# Substitutions in a nanobody against a dynein light chain from *Ananas comosus*

The target is a dynein light chain from pineapple, possibly one domain of the full sequence. The binder is a nanobody of 114 residues. Both chains are numbered sequentially, not by an antibody scheme. Structures and binding outcomes alike are computed from predicted complexes; nothing here is measured.

Target sequence: MAEGAAASVARLRVSDNNRKKPAAKITLKSADMAEEMREEVFCCARAAFDGHAMEKDVAEYIKKEFDRNHGPTWHCIVGGNFGSFVTHETNHFIYFYIESKAGLLFKSG

Starting nanobody sequence: QVQLQESGGGLVQAGGSLRLSCAASGSISSRSVMGWYRQAPGKQREFVAISYSTGEAYAGSVKGRFTISRDNAKNTVYLQMNSLEPEDTAVYYCNVRLGLTDYWGQGTQVTVSA

In silico complex, binder last:
């Protein structure tokens, strides 16, 4: 079925397509992050969950993407239910849900 | 196994335009993530643009001037580069990500003269 079955930047492109499956629902819970970067996180998280079933693989995907695109060092946690408290660089923290899973992404290092 | 071939690079004067293409051979899906990175002499490779199935993202330095697009039927990603500046001079690399594996092209040179 699916294998690897989503910014103001995306708004500049006609990114609608003939997708047969609607984009995963994302709920922002908390952020210290610019709006364009938040939208990038959501697109990246959707791609990660489309491509991977295991939460550790999703987290690795997102972390590596952000290290590549924005420089190290990012940390990512994905799971169903967890508490967390982290120190992060200003403007580099986001906590969100994608469907029923929580995602935490922040830069520290 | 994915092989990538970039094309469309060249020499252009500042203010000009170029369109890069990257054709992927092998088995990729419309959900693969495709992107463009660049490396100028003496610098680290840097992000330019990325196409997710649900949207795109751009480096701040190219936002509004560059547009990524893809044709999934042809397994091809494009980078339309407008209003080119000398600072855009670099080797441009195509990237395809399948799962946790990255595939890279050999690169195409873009040179923007003043």
């Amino acid at each position: 079925m699916a294998e690897g079955a989503a910014a103001s930047v995306a708004r500049l492109r006609v990114s609608d397509n003939n997708r047969k499956k609607p984009a995963a629902k994302i709920t922002l819970k908390s952020a210290d992050m610019a709006e364009e970067m938040r939208e990038e996180v959501f697109c990246c998280a959707r791609a990660a969950f489309d491509g991977h079933a295991m939460e550790k693989d999703v987290a690795e995907y997102i972390k590596k993407e952000f290290d590549r695109n924005h420089g190290p060092t990012w940390h990512c946690i994905v799971g169903g239910n967890f508490g967390s408290f982290v120190t992060h660089e200003t403007n580099h923290f986001i906590y969100f849900y994608i469907e029923s899973k929580a995602g935490l992404l922040f830069k520290s290092g | 196994q994915v092989q990538l071939q970039e094309s469309g690079g060249g020499l252009v004067q500042a203010g000009g335009s170029l369109r890069l293409s990257c054709a992927a051979s092998g088995s990729i899906s419309s959900r693969s993530v495709m992107g463009w990175y660049r490396q100028a002499p003496g610098k680290q490779r840097e992000f330019v643009a990325i196409s997710y199935s649900t949207g795109e993202a751009y480096a701040g330095s190219v936002k509004g001037r560059f547009t990524i697009s893809r044709d999934n039927a042809k397994n091809t990603v494009y980078l339309q580069m407008n209003s080119l500046e000398p600072e855009d001079t670099a080797v441009y690399y195509c990237n395809v990500r399948l799962g946790l594996t990255d595939y890279w092209g050999q690169g195409t040179q873009v040179t923007v003269s003043a």

## The site and the starting interface

The site is mostly helical and strongly charged. Target acids Glu36, Glu39, Glu40, Asp50, Glu60 and Glu65 lie among basic residues such as Arg46, Lys64 and Arg68, with Cys43, Cys44, Ala47 and Tyr61 offering less polar surface.

In the starting model, binder Tyr52 (CDR2) lies against target Cys43, Cys44, Ala47 and Glu65 and hydrogen-bonds to Glu65. In CDR3, Arg97 forms a salt bridge with Glu65 and contacts Tyr61, although it sits near the like-charged Arg68. Leu100 contacts His52 and Tyr61, Asn95 hydrogen-bonds to Arg68, and Asp102 forms a salt bridge with Arg68. Arg31 (CDR1) rests on Asp50. Framework residues Tyr37, Phe47 and Lys63 meet Arg68 and Asn69, Asn69, and Glu36 respectively.

Each design below is made from the template, the best design so far, and compared with it.

## 1. Tyr52Val and Arg97Phe

This design carries two substitutions, Tyr52Val in CDR2 and Arg97Phe in CDR3. Together they are predicted to compromise affinity for the target severely, and the template stays. Tyr52 and Arg97 both engage target Glu65, and the variant has no reliably modelled interface. Neither valine nor phenylalanine has a side chain that can hydrogen-bond or pair with an acid, a likely factor, though the two effects cannot be separated.

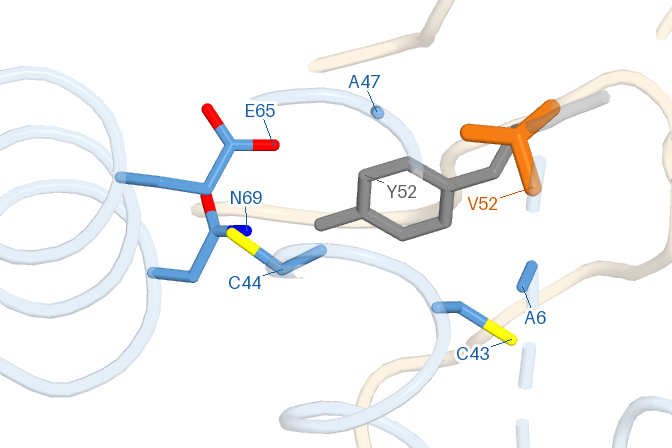
Close-up of Tyr52Val, with the old side chain gray, the new one orange and target residues including Cys43, Cys44, Ala47 and Glu65 blue; the variant is laid onto the earlier design's pose. The close-ups each come from a single predicted structure, whose polar contacts are dashed; some don't hold up in repeat predictions, and the text doesn't count them.

## 2. Ile50Asn

If Ile50Asn is engineered into this binder, the target is predicted to find it an essentially unchanged partner. The template stays. Ile50 (CDR2) only grazes target Glu65 and Asn69, whereas Asn50 hydrogen-bonds to Glu65. The pose shifts, however, and Lys63 loses its salt bridge with Glu36. The polar gain may be offset by that lost ion pair.

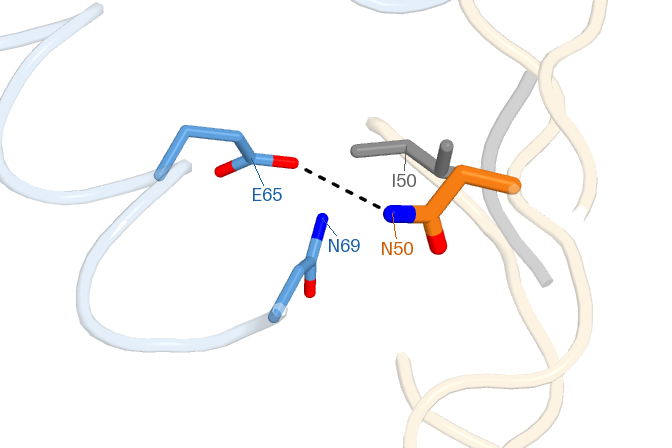
Close-up of Ile50Asn with target residues Glu65 and Asn69.

## 3. Ser29Tyr and Ile50His

This design joins Ser29Tyr in CDR1 to Ile50His in CDR2. According to the prediction, the pair makes the binder much worse at holding the target, so the template stays. Ser29 has no steady target contact and Ile50 has only slight ones, so little is lost directly. The model gives no dependable placement for the new side chains, and the contacts leave the result unexplained.

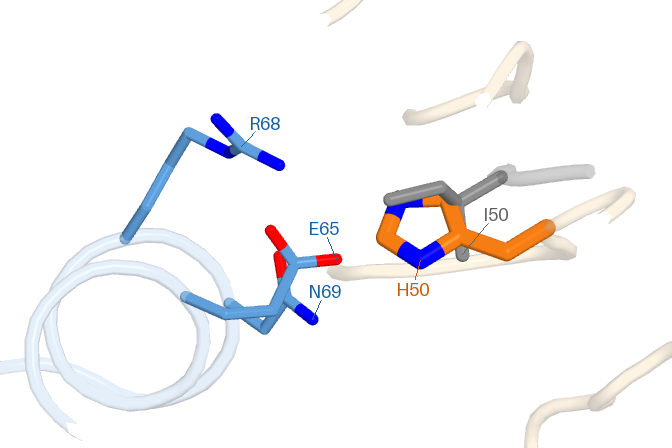
Close-up of Ile50His with target residues Glu65, Arg68 and Asn69.

## 4. Arg31Trp and Leu100His

Here Arg31Trp in CDR1 accompanies Leu100His in CDR3. According to the prediction, the variant binds the target far worse than the template, which is kept. Arg31 rests on target Asp50, but Trp31 only brushes Leu12 in a shifted pose. Leu100 touches His52 and Tyr61, while His100 touches nothing steadily. Lys63 also loses its salt bridge with Glu36. Losing the positive charge beside Asp50 may contribute, but the pair does not show which substitution matters more.

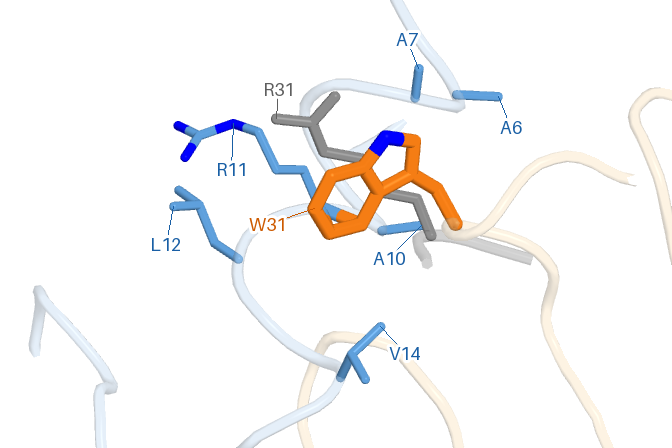
Close-up of Arg31Trp with target residues including Ala7, Arg11 and Leu12; the old binder is laid onto the new pose.

## 5. Arg97Tyr

The binder is changed by Arg97Tyr alone. What follows for binding is, by prediction, a large impairment, and the template stays. Arg97 contacts target Tyr61 and forms a salt bridge with Glu65. Tyrosine keeps an aromatic surface and a polar group but has no positive charge to pair with Glu65, which probably explains why no trustworthy interface is predicted.

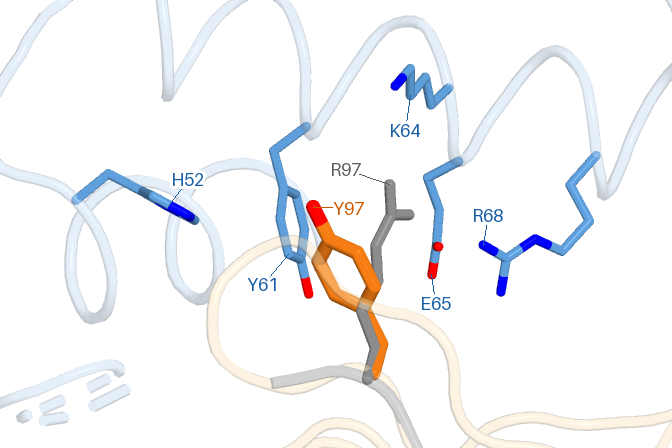
Close-up of Arg97Tyr with target residues including Tyr61, Glu65 and Arg68; the variant is laid onto the earlier design's pose.

## 6. Tyr58Gly

The Tyr58Gly mutation is predicted to compromise affinity for the target, plainly but not drastically. The template stays. Tyr58 (CDR2) makes no steady target contact, and Gly58 just grazes Leu12 and Glu36. The shifted pose even gains contacts, including Phe47 against Glu40. The contacts therefore do not account for the loss; glycine's extra flexibility in the loop is one possibility.

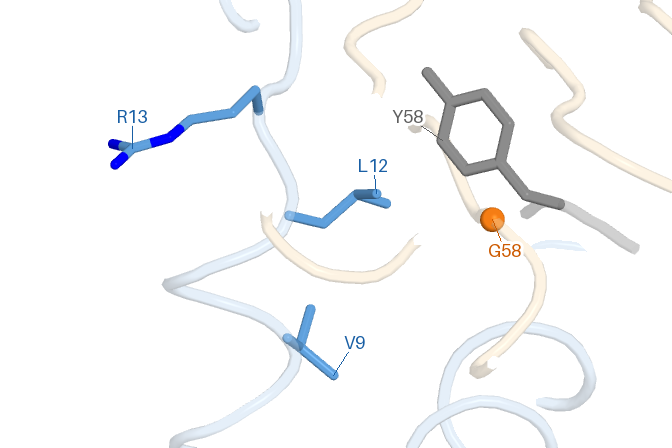
Close-up of Tyr58Gly with target residues Val9, Leu12 and Arg13.

## 7. Ile50Leu and Leu100Ala

This design pairs Ile50Leu in CDR2 with Leu100Ala in CDR3. If both are engineered into this binder, the target is predicted to find it a much looser partner, and the template stays. Ile50 makes only light contacts, but Leu100 lies against target His52 and Tyr61. Alanine offers far less surface there, a plausible cause, although the variant's interface is too uncertain to read and the effects remain joined.

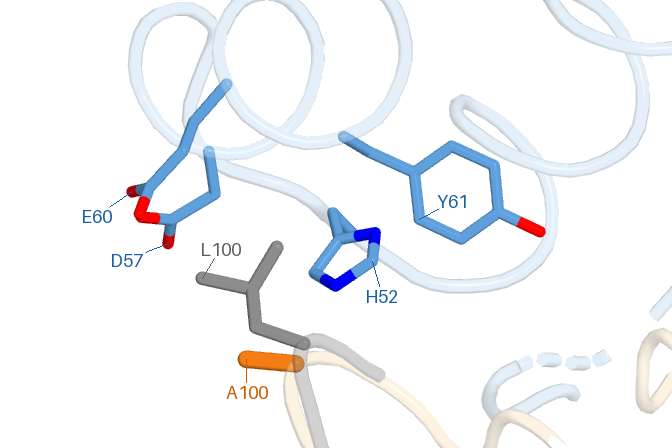
Close-up of Leu100Ala with target residues His52, Asp57, Glu60 and Tyr61; the variant is laid onto the earlier design's pose.

## 8. Arg31Leu and Gly55Trp

The substitutions are Arg31Leu in CDR1 and Gly55Trp in CDR2. According to the prediction, they make the binder much worse at holding the target; the template stays. Leucine removes the positive charge that Arg31 places by target Asp50, and tryptophan puts a large side chain where Gly55 merely skims Cys43. Either change could be responsible for the absence of a credible pose.

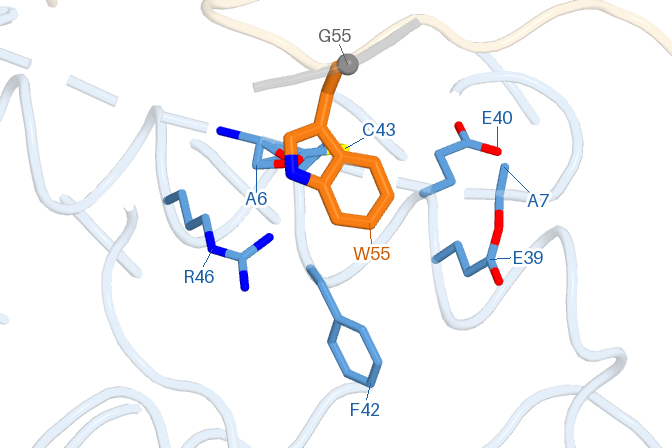
Close-up of Gly55Trp with target residues including Glu39, Cys43 and Arg46; the variant is laid onto the earlier design's pose.

## 9. Ile50Thr and Leu100Phe

This design combines Ile50Thr in CDR2 with Leu100Phe in CDR3. According to the prediction, the variant binds the target better than the template and replaces it. Thr50 keeps the same faint contacts with target Glu65 and Asn69. Phe100 still covers His52 and Tyr61 and now reaches Glu60 and Lys64. Phe47 also gains contacts with Glu40 and His70, while Lys63 loses its salt bridge with Glu36. The broader aromatic surface at 100 probably helps, but no variant isolates it from Ile50Thr.

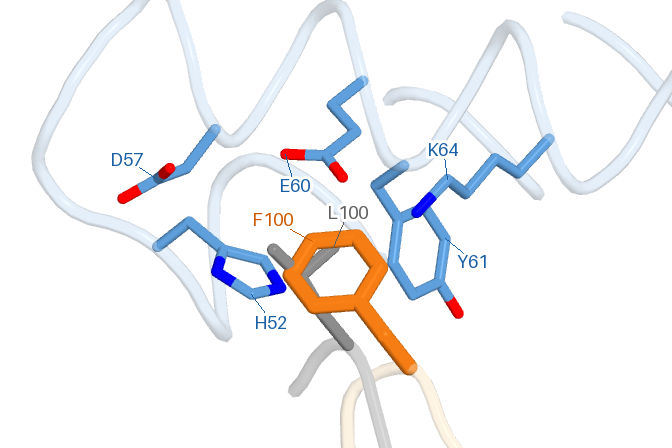
Close-up of Leu100Phe with target residues His52, Asp57, Glu60, Tyr61 and Lys64.

## 10. Arg97Phe and Thr101Val

The new template is changed by Arg97Phe and Thr101Val, both in CDR3. What follows for binding is, by prediction, a large impairment, and the template stays. Arg97 holds its salt bridge with target Glu65 and also lies against Arg68, while Thr101 has no steady contact. Phenylalanine cannot replace the ion pair, the likelier source of trouble, but the contribution of Thr101Val is unknown.

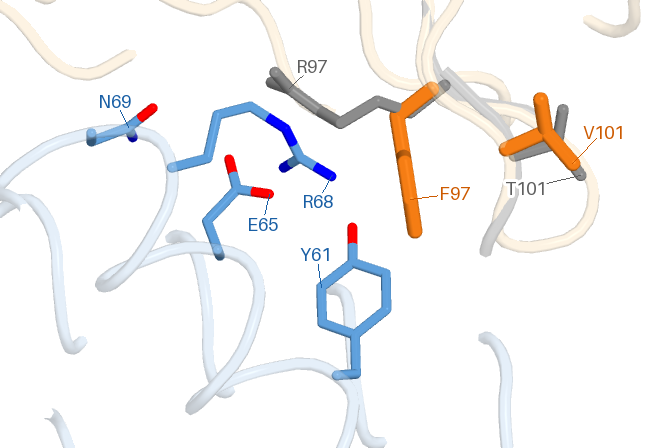
Close-up of Arg97Phe and Thr101Val with target residues Tyr61, Glu65, Arg68 and Asn69; the variant is laid onto the earlier design's pose.

## 11. Ser53Arg

The Ser53Arg mutation is predicted to boost affinity for the target, and the design becomes the template. Ser53 (CDR2) scarcely meets target Asp50, whereas Arg53 forms a salt bridge with it. Nearby, Tyr52 gains contact with Tyr61, and Thr54 exchanges its contact with Arg46 for one with Asp50. Placing a positive charge against an acid is the probable benefit.

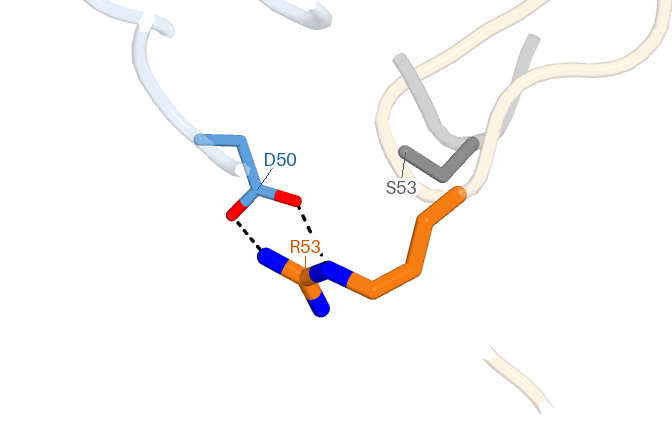
Close-up of Ser53Arg with target residue Asp50.

## 12. Tyr52Val and Glu56Lys

Two CDR2 substitutions, Tyr52Val and Glu56Lys, are made together. If they are engineered into this binder, the target is predicted to find it a much looser partner, and the template stays. Tyr52 contacts target Cys43, Cys44, Ala47, Tyr61 and Glu65 and hydrogen-bonds to Glu65; Glu56 only skirts Cys43. Valine's small, nonpolar side chain cannot reproduce Tyr52's role, which may dominate, though Glu56Lys is not tested alone.

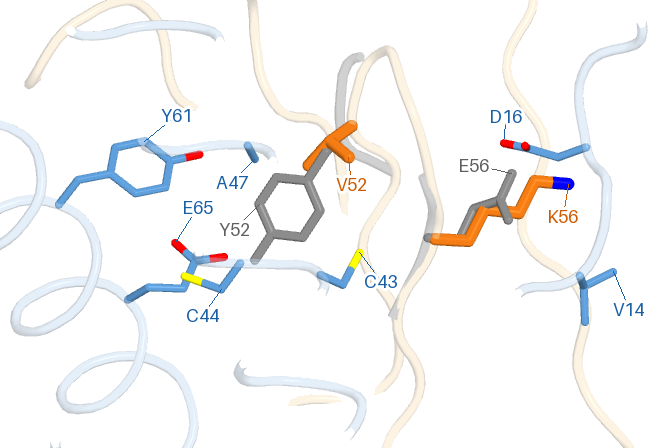
Close-up of Tyr52Val and Glu56Lys with target residues including Cys43, Cys44, Ala47, Tyr61 and Glu65; the variant is laid onto the earlier design's pose.

## 13. Gly55Glu and Arg97Lys

This design has Gly55Glu in CDR2 and Arg97Lys in CDR3. According to the prediction, the pair makes the binder much worse at holding the target, and the template stays. Lysine retains the positive charge that Arg97 directs at target Glu65, so charge loss cannot be the reason here. Gly55Glu adds a negative charge near an acid-rich surface, a possible cause, but no firm interface is modelled and neither substitution can be blamed alone.

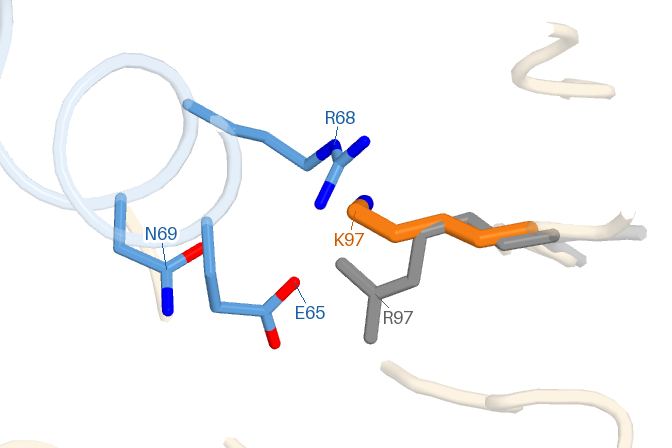
Close-up of Arg97Lys with target residues Glu65, Arg68 and Asn69; the variant is laid onto the earlier design's pose.

## 14. Tyr52Met

Tyr52Met is a single substitution in CDR2. According to the prediction, the variant binds the target far worse than the template, which stays. Methionine is sizeable and nonpolar, yet it lacks both the aromatic ring and the hydroxyl of Tyr52, which covers target Cys43, Cys44 and Ala47 and hydrogen-bonds to Glu65. Bulk alone appears insufficient at this position.

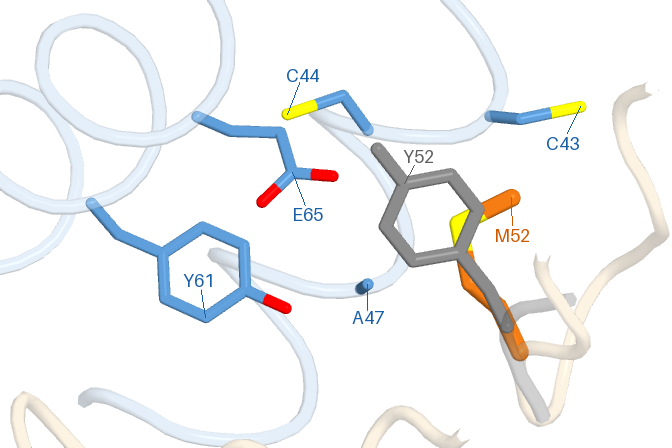
Close-up of Tyr52Met with target residues Cys43, Cys44, Ala47, Tyr61 and Glu65.

## 15. Glu56Tyr and Arg97Glu

The binder is changed by Glu56Tyr in CDR2 and Arg97Glu in CDR3. What follows for binding is, by prediction, a large impairment; the template stays. Arg97Glu sets a negative charge opposite target Glu65, turning attraction into likely repulsion. Glu56 has only a faint contact with Cys43, so its replacement looks less consequential, but the pair does not prove it.

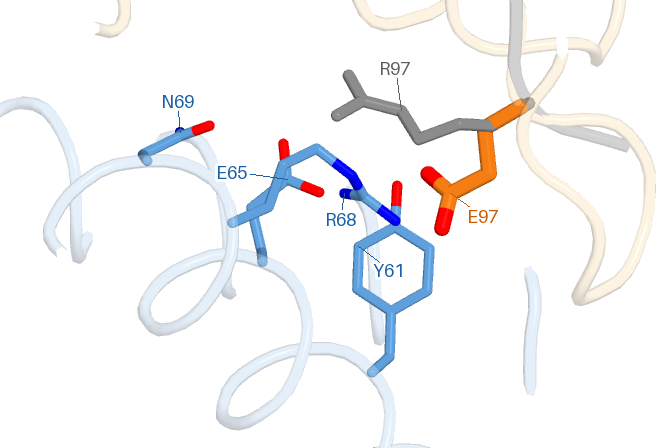
Close-up of Arg97Glu with target residues Tyr61, Glu65, Arg68 and Asn69; the variant is laid onto the earlier design's pose.

## 16. Thr50Asn and Glu56His

This design unites Thr50Asn and Glu56His, both in CDR2. The two mutations are predicted to boost affinity for the target, and the design becomes the template. Asn50 hydrogen-bonds to target Glu65, which Thr50 only grazes; His56 keeps Glu56's slight contact with Cys43. In the shifted pose, Arg53 also hydrogen-bonds to the backbone of Lys21, and Thr54 touches Ala23 and Arg46. Tyr52 gives up its contact with Tyr61. The added polar contact at 50 may help, but credit cannot be divided between the substitutions.

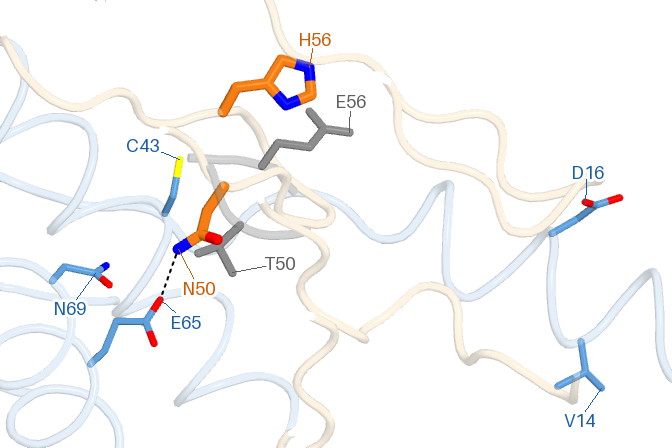
Close-up of Thr50Asn and Glu56His with target residues including Cys43, Glu65 and Asn69.

## 17. Gly55Asp

If Gly55Asp is engineered into this binder, the target is predicted to find it a looser partner, by a plain margin. The template stays. Asp55 gains a salt bridge with target Arg46 and contacts Cys43. Meanwhile Tyr52 leaves Cys43 and Cys44 for Arg46 and Asp50, and Tyr37 loses its contact with Arg68. The new ion pair apparently does not repay this rearrangement.

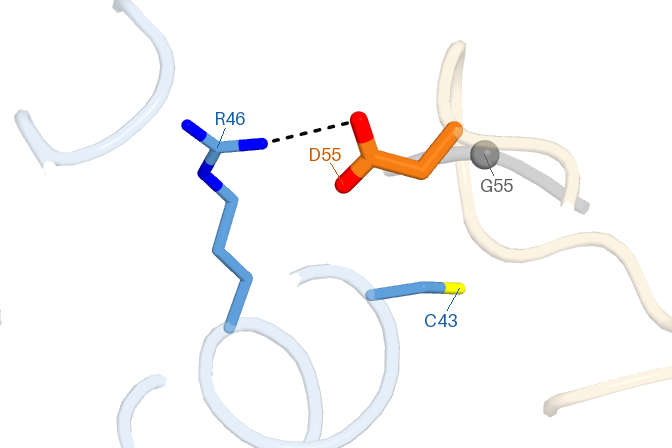
Close-up of Gly55Asp with target residues Cys43 and Arg46.

## 18. Tyr52Ser and Phe100Tyr

Tyr52Ser in CDR2 is combined with Phe100Tyr in CDR3. According to the prediction, they make the binder much worse at holding the target, and the template stays. Serine is polar but far too small to cover target Cys43, Cys44 and Ala47 as Tyr52 does, a probable cause. With no settled interface to inspect, the effect of Phe100Tyr remains open.

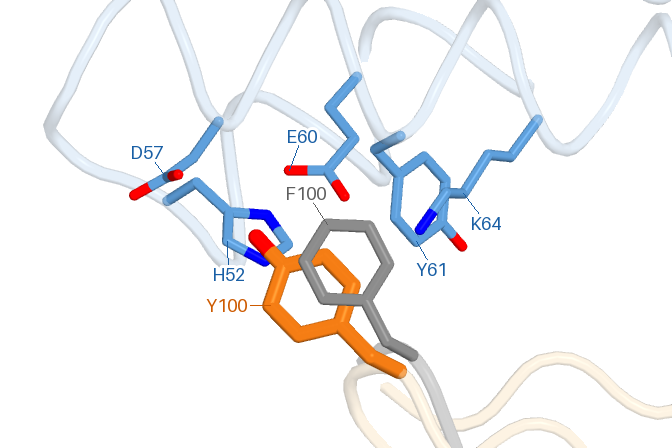
Close-up of Phe100Tyr with target residues His52, Asp57, Glu60, Tyr61 and Lys64; the variant is laid onto the earlier design's pose.

## 19. Gly99Ile

Gly99Ile is a single substitution in CDR3. According to the prediction, the variant binds the target far worse than the template, which stays. Gly99 lightly touches target Tyr61; Ile99 has no steady contact. The pose shifts, and Arg31 loses its hydrogen bond to the backbone of Asp50. A bulkier, less flexible residue may disturb the loop.

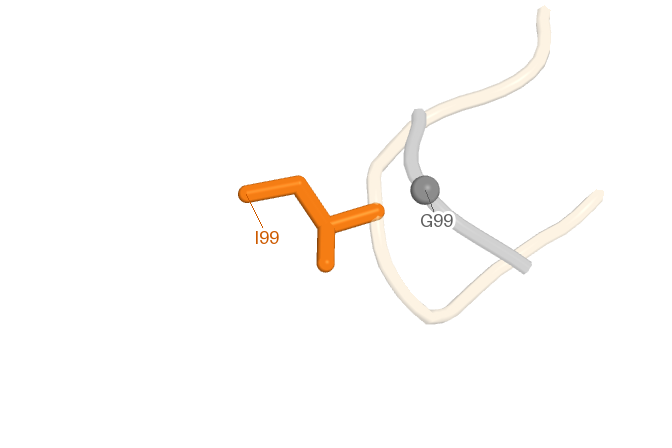
Close-up of Gly99Ile, with the old binder laid onto the new pose and no target residue close enough to be drawn.

## The best design

The best design is the one from section 16. Relative to the start it carries Ile50Asn, Ser53Arg, Glu56His and Leu100Phe, and it is predicted to bind far better.

Final nanobody sequence: QVQLQESGGGLVQAGGSLRLSCAASGSISSRSVMGWYRQAPGKQREFVANSYRTGHAYAGSVKGRFTISRDNAKNTVYLQMNSLEPEDTAVYYCNVRLGFTDYWGQGTQVTVSA

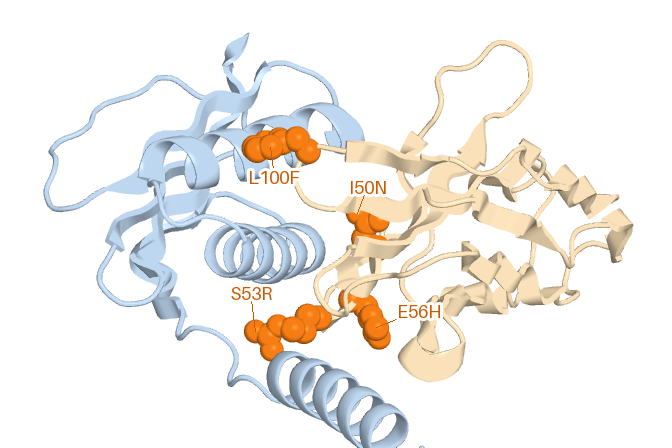
The whole final complex, with the target pale blue, the binder pale orange and the side chains that differ from the start shown as orange spheres.

## What this target wants from a binder

The predictions favor a binder that matches the target's acids with positive charge and polar groups while covering its less polar patches with aromatic rings. Tyrosine at 52 is the clearest requirement: Met alone fails badly, and Val and Ser fail in combinations. Arginine at 97, paired with target Glu65, is similarly favored. Tyr alone fails there, as do Phe, Glu and Lys alongside other changes, so the case against Lys is less certain.

Arginine at 53 is supported by a single substitution and suits target Asp50. Arg31 meets the same acid, and both designs that replace it do poorly, though always with a second change. At 100, phenylalanine appears in the improved designs, while Ala, His and Tyr appear only in poor pairs. At 50, asparagine can reach Glu65, but it is neutral alone in the starting design and its later benefit is shared with Glu56His.

The predictions advise against Asp at 55, even with a new salt bridge, and against Ile at 99. Both glycines seem best kept. Tyr58 also merits keeping despite its lack of steady target contact.